Interviewer: The target is an FAD/NAD(P)-binding protein from Glarea lozoyensis: MVQRSSTYVVTIKSNNAAFSPLYGENSPANEDSDVLFLGMPNAVLKKLQVEGTSALCEADKEILAGLEKAGFKTDKGIDDSGIWFKYLQRGGGYYLDSGCSQLIADGKIAIKQGQEIVEVLPTGLKLTDGEILEADEIVWATGYGSMRSHCRTIFGDKVADQVHDVWGMDEEGEVRTMWRKSGHPGFWFMAGNLALCRWYSRMLALQIKAIEEGLSGYEDL

The starting nanobody, numbered sequentially, is: QVQLQESGGGLVQAGGSLRLSCAASGITISGNFLAWYRQTPGKQRERIAIILDTGMAFYVDSVKGRFTISRDDAKNTMYLQMNSLIPEDTAVYYCNLLLILIGSLLKFWGRGTQVTVSS

Co-folded model of the target and the binder:
């Protein structure tokens, strides 16, 4: 496995323990839990999640230590805030462990850390340090292109040149571009996981309706 | 109405033991992380022990090996067994839920229970 940077790793068990009080069999209704989770300013939520992230890392400390000993670099998310803000800031750079971490810790999966792939060869991969990794099969776990690039493919350059980058936080600590002004008054990103779609679809609809009814201008959003 | 009620505090001689209880009502502790906190006059409230929904527990260094957090989800109650008490353990002790996803306690503080350790 080739790892370029660091990854936030949490076990499925620990991640489910974080979510089950709000999104489990005995939790409040989803509408109430969404208000608790998504209804506060993201700058506040980010600070609050530092303590919870520390607790989850302590719960997973054995597997995390095993990963580090095997040469797999881990982190605690952006500003130690864990999985949620790494997701919102980066769109990735985390995984939920269901067994792969133990295979890495046991040395059954070797790690090449801190390198990038510079060339695909007939027999393997060439890395930035000049090493050649021989392989018969290559599995790409490299993610997806930006939604902004897909906007260009679907709607052309005139629309795409006006829209701003997605993911990451603005100066107020809120997610930029998605679910709000994109930069083009006729185009909106509806993005994220299904829970974010459930929550932000109402906010998006209210913004569009306010413009259509003459209650707000686009630049006033 | 959500309520957390701490009990079992009191005056104890150094080297003694106490068992604190936290009874929850209006909320189920099952499936939640639970924590004990303490506060001395003029200081911020500190988390000293956490217990996961699995029963796995973690402690700050100052109480590790002397204190044991436990939970009884059927009774909707958690406990703190405090052994080998020292005068520095004198504080008001509080219990709460730690809601990991929102990173904080939703102001479910009880009155606490006073622990006083005399030399």
């Amino acid at each position: 496995m080739v790892q370029r940077s660091s990854t936030y790793v949490v076990t499925i068990k620990s991640n489910n323990a974080a979510f089950s009080p709000l999104y489990g069999e005995n939790s409040p209704a989803n509408e109430d839990s969404d208000v608790l989770f998504l209804g506060m300013p993201n700058a506040v939520l980010k600070k609050l999640q530092v303590e919870g992230t520390s607790a989850l890392c302590e719960a997973d400390k054995e597997i995390l230590a095993g990963l580090e000993k095997a040469g797999f670099k881990t982190d605690k998310g952006i500003d130690d805030s864990g999985i949620w803000f790494k997701y919102l800031q980066r769109g990735g750079g985390y995984y939920l462990d269901s067994g792969c971490s133990q295979l890495i810790a046991d040395g059954k999966i070797a790690i090449k850390q801190g390198q990038e792939i510079v060339e695909v060869l007939p027999t393997g991969l060439k890395l930035t340090d000049g090493e050649i990794l021989e392989a018969d099969e290559i599995v790409w776990a490299t993610g997806y292109g930006s939604m902004r690039s897909h906007c260009r493919t679907i709607f052309g350059d005139k629309v795409a040149d006006q829209v701003h980058d997605v993911w990451g936080m603005d100066e107020e600590g809120e997610v930029r571009t998605m679910w709000r002004k994109s930069g083009h008054p006729g185009f909106w990103f509806m993005a994220g996981n299904l829970a974010l779609c459930r929550w932000y679809s109402r906010m998006l609809a209210l913004q569009i309706k306010a413009i259509e009814e003459g209650l707000s201008g686009y630049e006033d959003l | 109405q959500v309520q957390l009620q701490e009990s079992g505090g009191g005056l104890v001689q150094a080297g003694g033991s106490l068992r604190l209880s936290c009874a929850a009502s209006g909320i189920t502790i099952s499936g939640n992380f639970l924590a004990w906190y303490r506060q001395t006059p003029g200081k911020q409230r500190e988390r000293i022990a956490i217990i996961l929904d699995t029963g796995m527990a973690f402690y700050v260094d100052s109480v590790k090996g002397r204190f044991t957090i436990s939970r009884d989800d059927a009774k909707n109650t958690m406990y703190l067994q405090m052994n080998s008490l020292i005068p520095e353990d004198t504080a008001v002790y509080y219990c709460n839920l730690l809601l990991i996803l929102i990173g904080s306690l939703l102001k479910f503080w009880g009155r606490g229970t006073q622990v006083t350790v005399s030399s």

Designer: All structures and effects discussed here are a model's predictions, plausible but unverified by measurement.

Interviewer: The first mutant is L101G/I102R, in CDR3. L101 lies against the target's A18, F19, L22, Y23 and F37, with a backbone hydrogen bond to Q49, and I102 against its F37 and M40. How should the mutant rank against the start?

Designer: Below it, with no reliable placement predicted. Removing one hydrophobic side chain and charging its neighbour probably suits this greasy patch poorly.

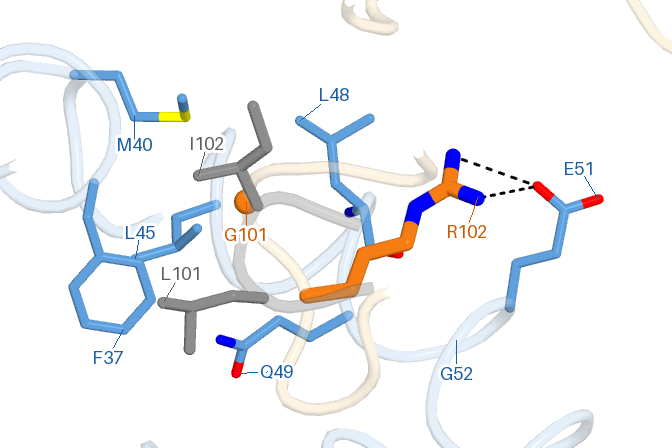
L101G/I102R near the target's F37, M40 and Q49, with old side chains gray, new ones orange and target residues blue. Only one of the repeated predictions is pictured each time, with dashes for its possible hydrogen bonds; the discussion ignores those that don't recur across predictions.

Interviewer: In CDR1, G31 grazes the target's A17, S20 and P21, while F33 rests on its A17 and L56. Is G31N/F33Y predicted to bind less well?

Designer: Yes, the predicted binding is weaker, and the pose is uncertain. Tyrosine's hydroxyl may fit those nonpolar neighbours badly, but either edit could be responsible.

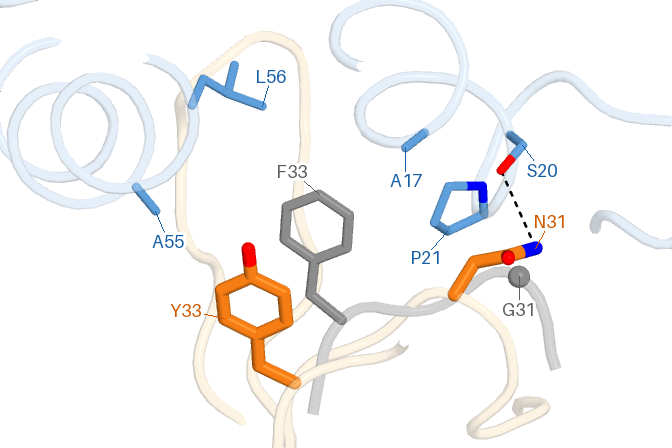
G31N/F33Y with the target's A17, S20, P21 and L56.

Interviewer: I102W alone replaces the isoleucine touching the target's F37 and M40. Say whether it raises predicted binding.

Designer: It doesn't; predicted binding falls, and the model cannot settle on a complex. Tryptophan is hydrophobic too, so its size or shape may be the problem.

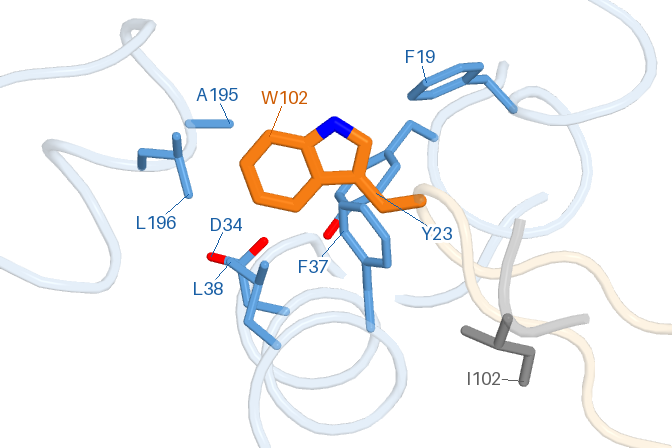
I102W laid onto the starting pose, near the target's F19, Y23 and F37.

Interviewer: Is complex formation favoured or disfavoured by I102P, at that same contact?

Designer: Disfavoured in the prediction, again without a dependable pose. Proline restricts the backbone and may distort the loop. Both single edits suggest that isoleucine's particular shape matters here.

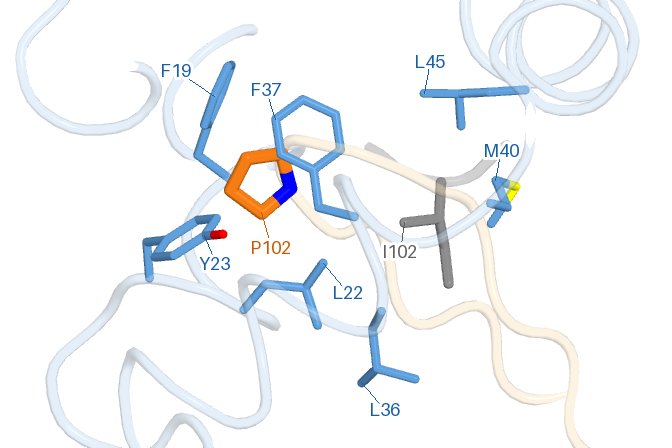
I102P laid onto the starting pose, near the target's L22, F37 and M40.

Interviewer: M56 in CDR2 just brushes the target's A59, and L101 sits in the patch around its F19 and F37. Where should M56V/L101V rank?

Designer: Below the start, which remains the working design. No clear binding mode is predicted. Valine may be too short to fill leucine's place, though M56V could contribute.

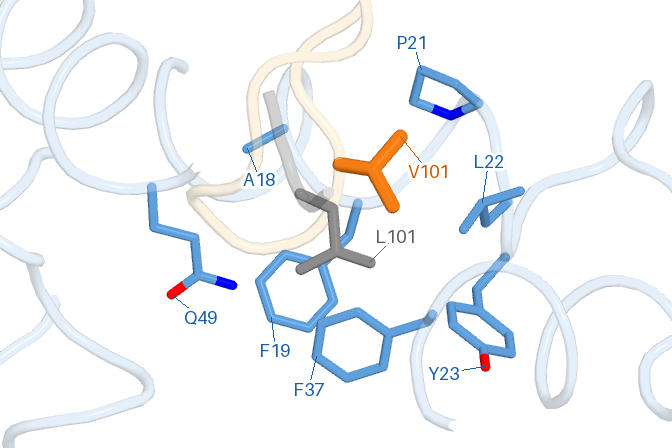
L101V with the target's F19, L22, Y23 and F37.

Interviewer: L52 in CDR2 only skims the target's A59, and S104 in CDR3 has no consistent contact. Is L52V/S104G expected to bind less well?

Designer: Yes, it is expected to, and its placement is unresolved. Such sparse starting contacts don't explain the decline.

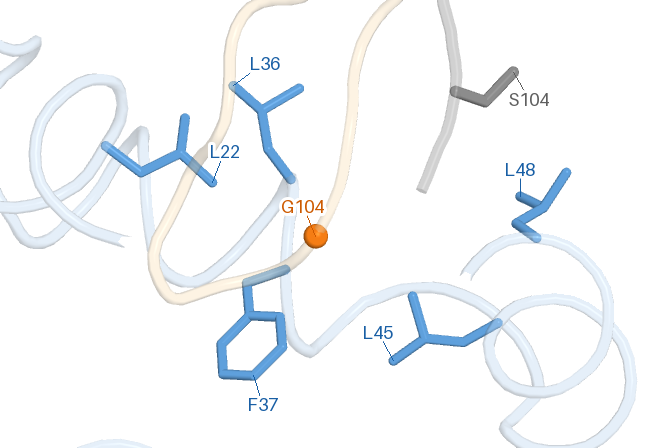
S104G laid onto the starting pose, near the target's L45 and L48.

Interviewer: F58K/L101I changes the CDR2 ring lying on the target's E58 and A59, plus the leucine beside its F19 and F37. Does that raise predicted binding?

Designer: It doesn't; it lowers predicted binding and leaves no trustworthy pose. Lysine gives up a flat packing surface and isoleucine branches closer to the backbone, so either might spoil the fit.

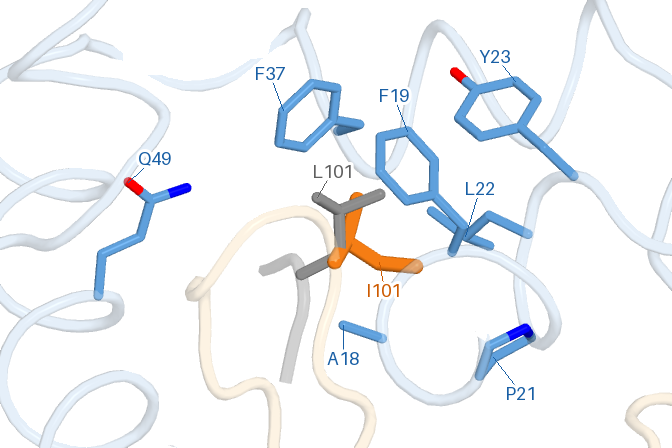
L101I with the target's F19, L22, Y23 and F37.

Interviewer: F33 contacts the target's A17 and L56, and D53 in CDR2 lightly touches that same A17. Does F33W/D53V favour or disfavour the complex?

Designer: It is predicted to disfavour it, with no convincing arrangement. As with tyrosine, a larger ring may crowd position 33, but losing the aspartate could also matter.

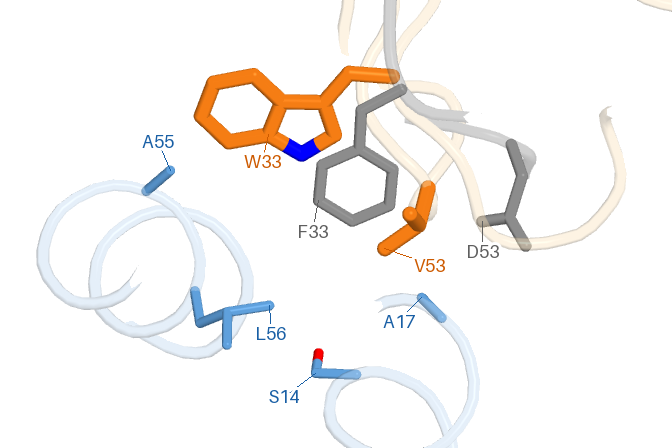
F33W/D53V with the target's S14, A17 and L56.

Interviewer: M56D alone replaces the methionine that brushes the target's A59. How should it rank?

Designer: Far above the start in predicted binding, so it becomes the working design. D56 forms a salt bridge with the target's K13, although the binder's L101 loses touch with the target's Y23. Turning a marginal contact into a complementary charge pair probably explains the gain.

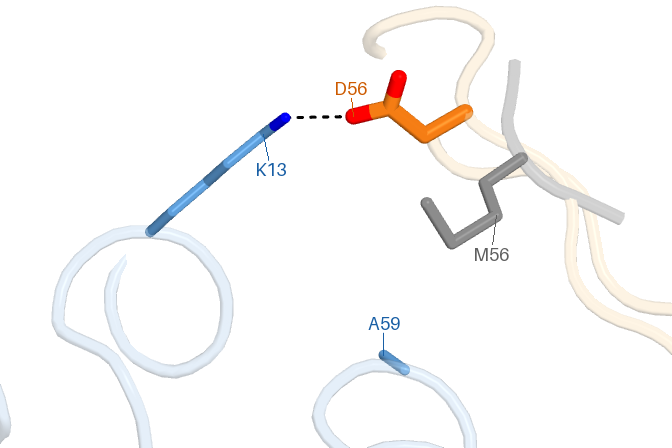
M56D with the target's K13 and A59.

Interviewer: L101 now meets the target's A18, F19, L22 and F37, while K107 in CDR3 forms a salt bridge with its E51. Is L101N/K107L expected to bind less well?

Designer: Yes, the predicted binding is much weaker, with no settled pose. It puts a polar amide in a hydrophobic patch and removes a charge partner, and both are plausibly costly.

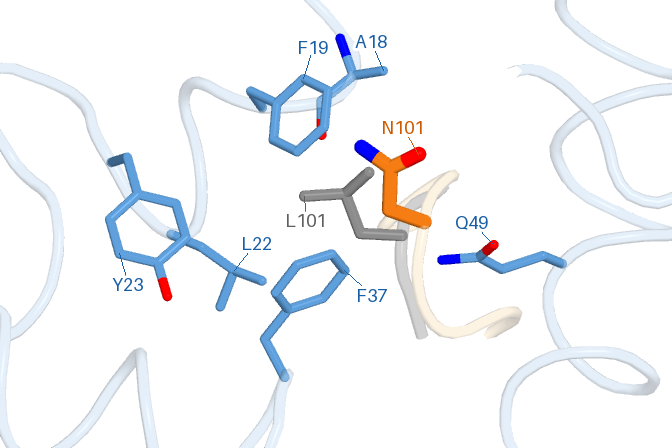
L101N with the target's A18, F19, L22 and F37.

Interviewer: In the working design, G31 grazes the target's P21 and F33 leans on its A17. Say whether G31D/F33I raises predicted binding.

Designer: It does, by a large predicted margin, and both edits are kept. D31 hydrogen-bonds to the target's N26, and I33 retains the A17 contact. The binder's L52 now reaches the target's K13, while L101 regains the target's Y23 and loses its A18. A new polar contact and a smaller hydrophobe may let the loops seat better, but their shares can't be separated.

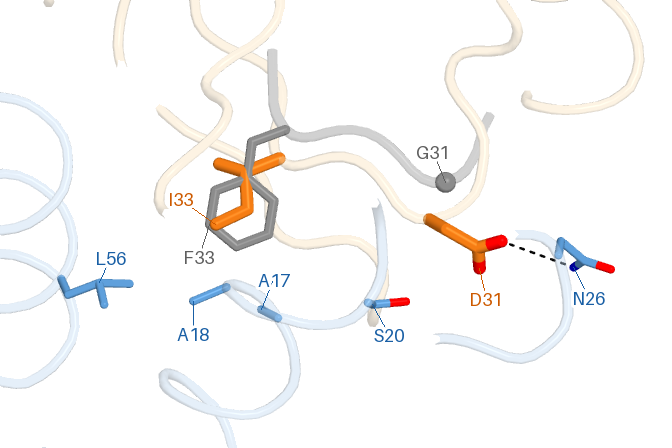
G31D/F33I with the target's A17, S20 and N26.

Interviewer: F58 rests on the target's A59, and L99 in CDR3 on its P21. Is complex formation favoured by F58L/L99V?

Designer: It is strongly disfavoured in the model, which finds no credible placement. Both side chains stay hydrophobic but shrink, perhaps too much to reach those small target residues.

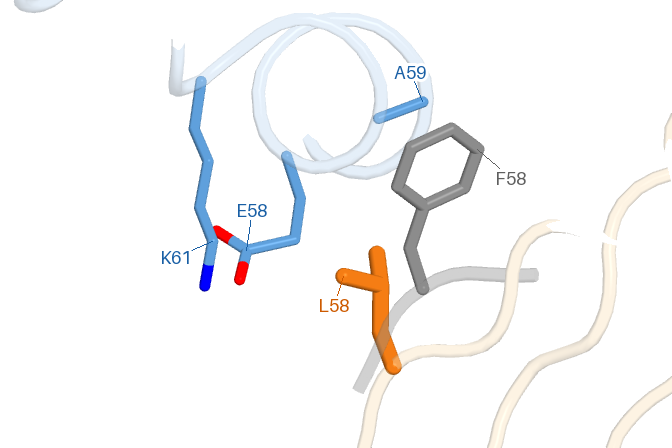
F58L with the target's E58, A59 and K61.

Interviewer: F58Y/Y59S changes that ring on the target's A59 and the adjacent tyrosine, which skims the target's K61. Where should it rank?

Designer: Above the working design in predicted binding, so both edits carry forward. Y58 keeps the A59 contact, and the backbone of S59 hydrogen-bonds to K61. The smaller serine may allow a closer approach, though neither edit is tested alone. The gain comes despite the binder's D61 nearing the target's like-charged E58.

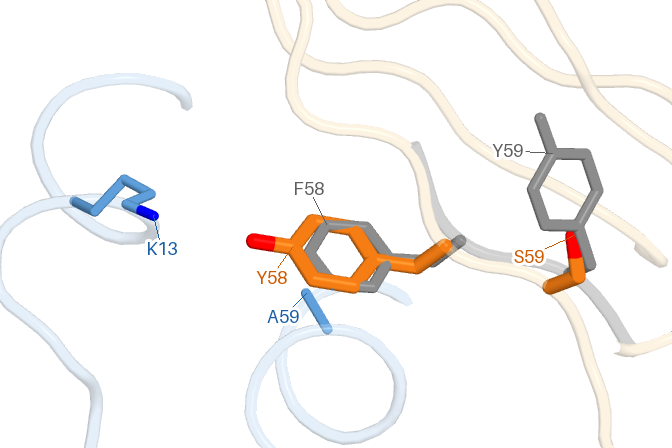
F58Y/Y59S with the target's K13 and A59.

Interviewer: Y58 lies on the target's A59, and L101 against its F19, L22, Y23 and F37. Is Y58F/L101G predicted to bind less well?

Designer: Yes, the modelled binding is weaker. F58 still meets A59, but G101 makes only glancing contacts and lacks the hydrogen bond to Q49. The binder's R47 and I50 gain contacts, while its N32 leaves the target's P21 and its L98 leaves the target's E51. Emptying the leucine's site probably shifts the interface, although the lost hydroxyl may count too.

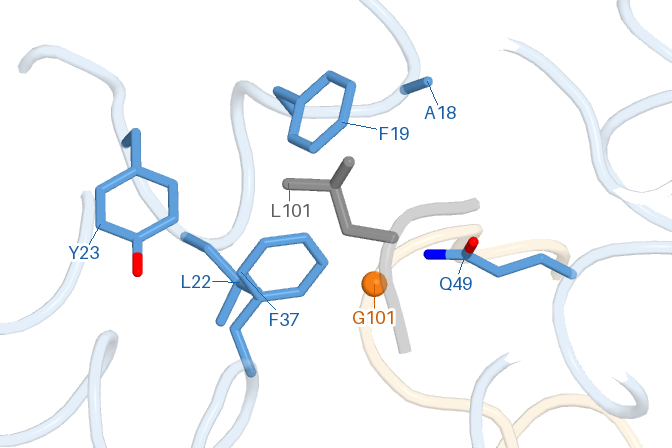
L101G with the target's F19, L22, Y23 and F37.

Interviewer: D31 now only brushes the target's S20, P21 and N26, and S104 its L48. Does D31Y/S104T raise predicted binding?

Designer: It doesn't; predicted binding is about flat, and the working design stays. Y31 lies against N26 and hydrogen-bonds to it, while T104 grazes the target's L48 and E51. Extra contact at this edge seems to buy little, unless the edits offset each other.

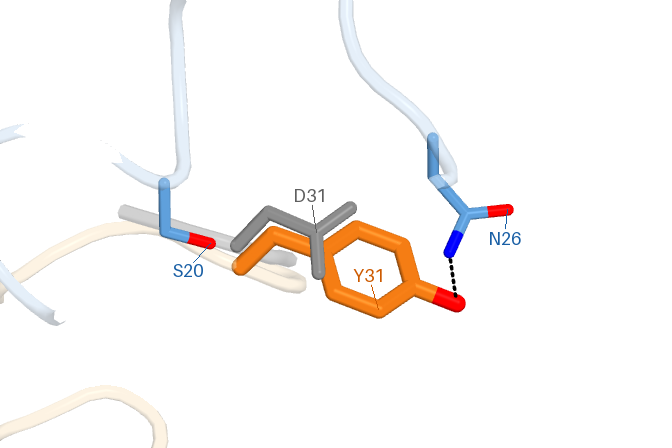
D31Y with the target's S20 and N26.

Interviewer: S59 has its backbone hydrogen bond to the target's K61, and S104 skims the target's L48. Is the complex favoured or disfavoured by S59H/S104I?

Designer: Strongly disfavoured, the model predicts. Yet H59 keeps the bond, I104 still skims L48, and two like-charge approaches disappear. The binder's I50 moves from the target's A55 to its A59, hinting that added bulk displaces the nanobody, but the contacts don't explain so large a loss.

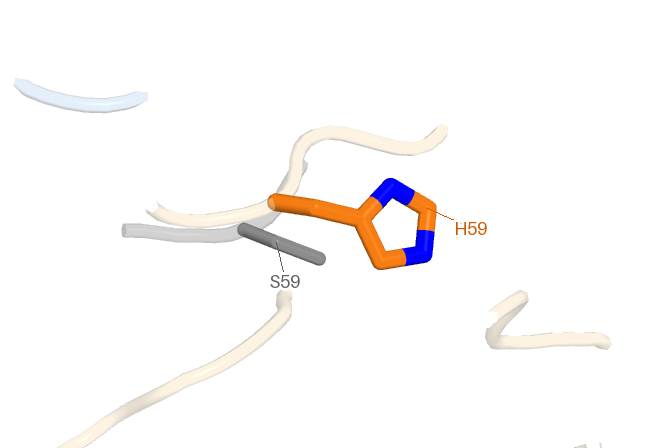
S59H, with no target residue close enough to be drawn.

Interviewer: L52 touches the target's K13 and A17, and L101 fills the patch around its F19 and F37. How should L52E/L101V rank?

Designer: Far below the working design, with no reliable pose predicted. Glutamate might seem a partner for K13, but it replaces nonpolar packing, and valine again shortens position 101. Either could be at fault.

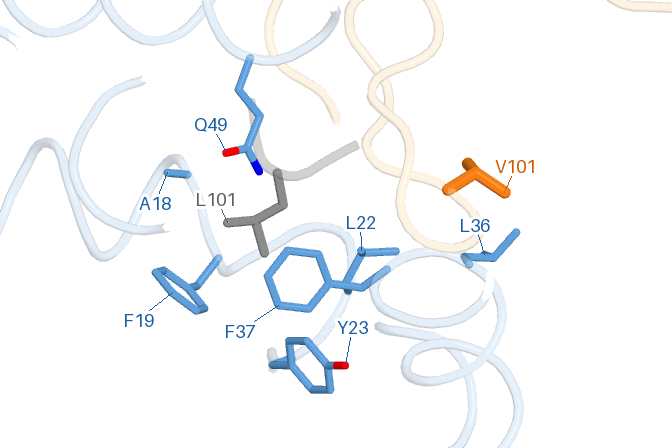
L101V laid onto the working design's pose, near the target's F19, L22 and F37.

Interviewer: L52V/S104T alters that leucine on the target's K13 and A17, and the serine near its L48. Is this mutant expected to bind less well?

Designer: Yes, the predicted binding is far weaker. V52 keeps A17 but loses K13, and T104 grazes the target's L48 and E51. Since S104T also appears in a mutant that ranks level, leucine's lost reach is the likelier cause.

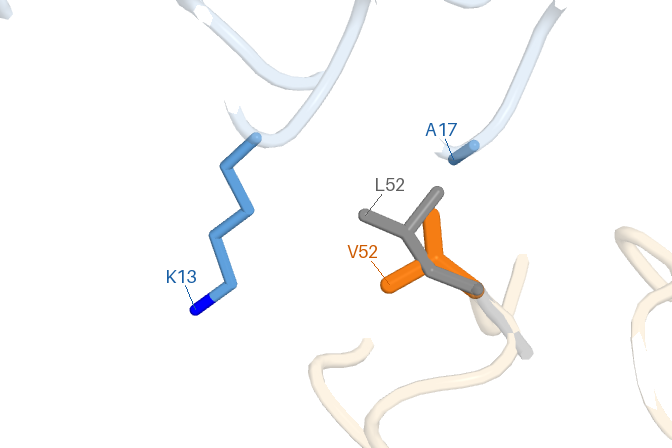
L52V with the target's K13 and A17.

Interviewer: Which design is best overall?

Designer: The one carrying G31D/F33I/M56D/F58Y/Y59S. It has a confidently modelled interface and is predicted to bind far better than the start: QVQLQESGGGLVQAGGSLRLSCAASGITISDNILAWYRQTPGKQRERIAIILDTGDAYSVDSVKGRFTISRDDAKNTMYLQMNSLIPEDTAVYYCNLLLILIGSLLKFWGRGTQVTVSS

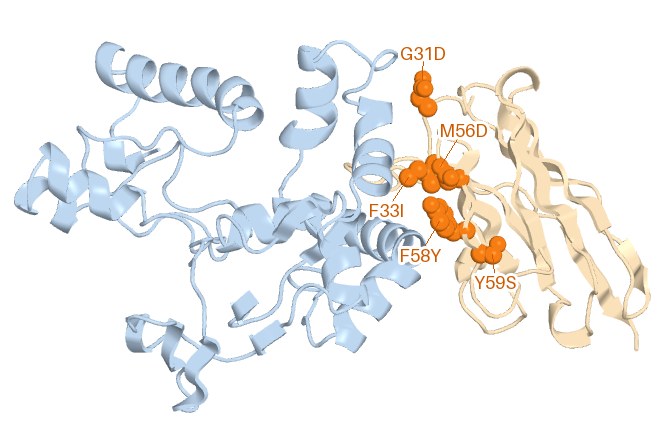
The whole final complex, with the target pale blue, the binder pale orange and side chains that differ from the start as orange spheres.

Interviewer: What does this target want from a binder?

Designer: The predictions favour a closely fitted hydrophobic CDR3 on a largely helical surface. The binder's L99 covers the target's P21, I100 its A18, G52 and L56, L101 its F19, L22, Y23 and F37, and I102 its F37 and M40. Every mutant altering position 101 or 102 ranks lower, though only 102 is changed alone.

Beside that core, they favour medium-sized aliphatic side chains at binder positions 33 and 52, over the target's A17, and an aromatic ring at 58, over its A59. Serine at 59 and aspartate at 31 belong to improving pairs, though 31 also appears to tolerate tyrosine.

The clearest single gain is aspartate at 56, facing the target's K13. In the final model, the binder's Y37 and R47 also engage the target's E51, its D53 hydrogen-bonds to the target's S20, and its D61 and K64 pair with the target's K61 and E62, despite like charges nearby.

The predictions argue against reshaping positions 101 and 102 or making them polar. On evidence from paired edits, they also discourage larger rings at 33, shorter side chains at 52 and 99, losing the ring at 58, and adding bulk at 59 and 104 together.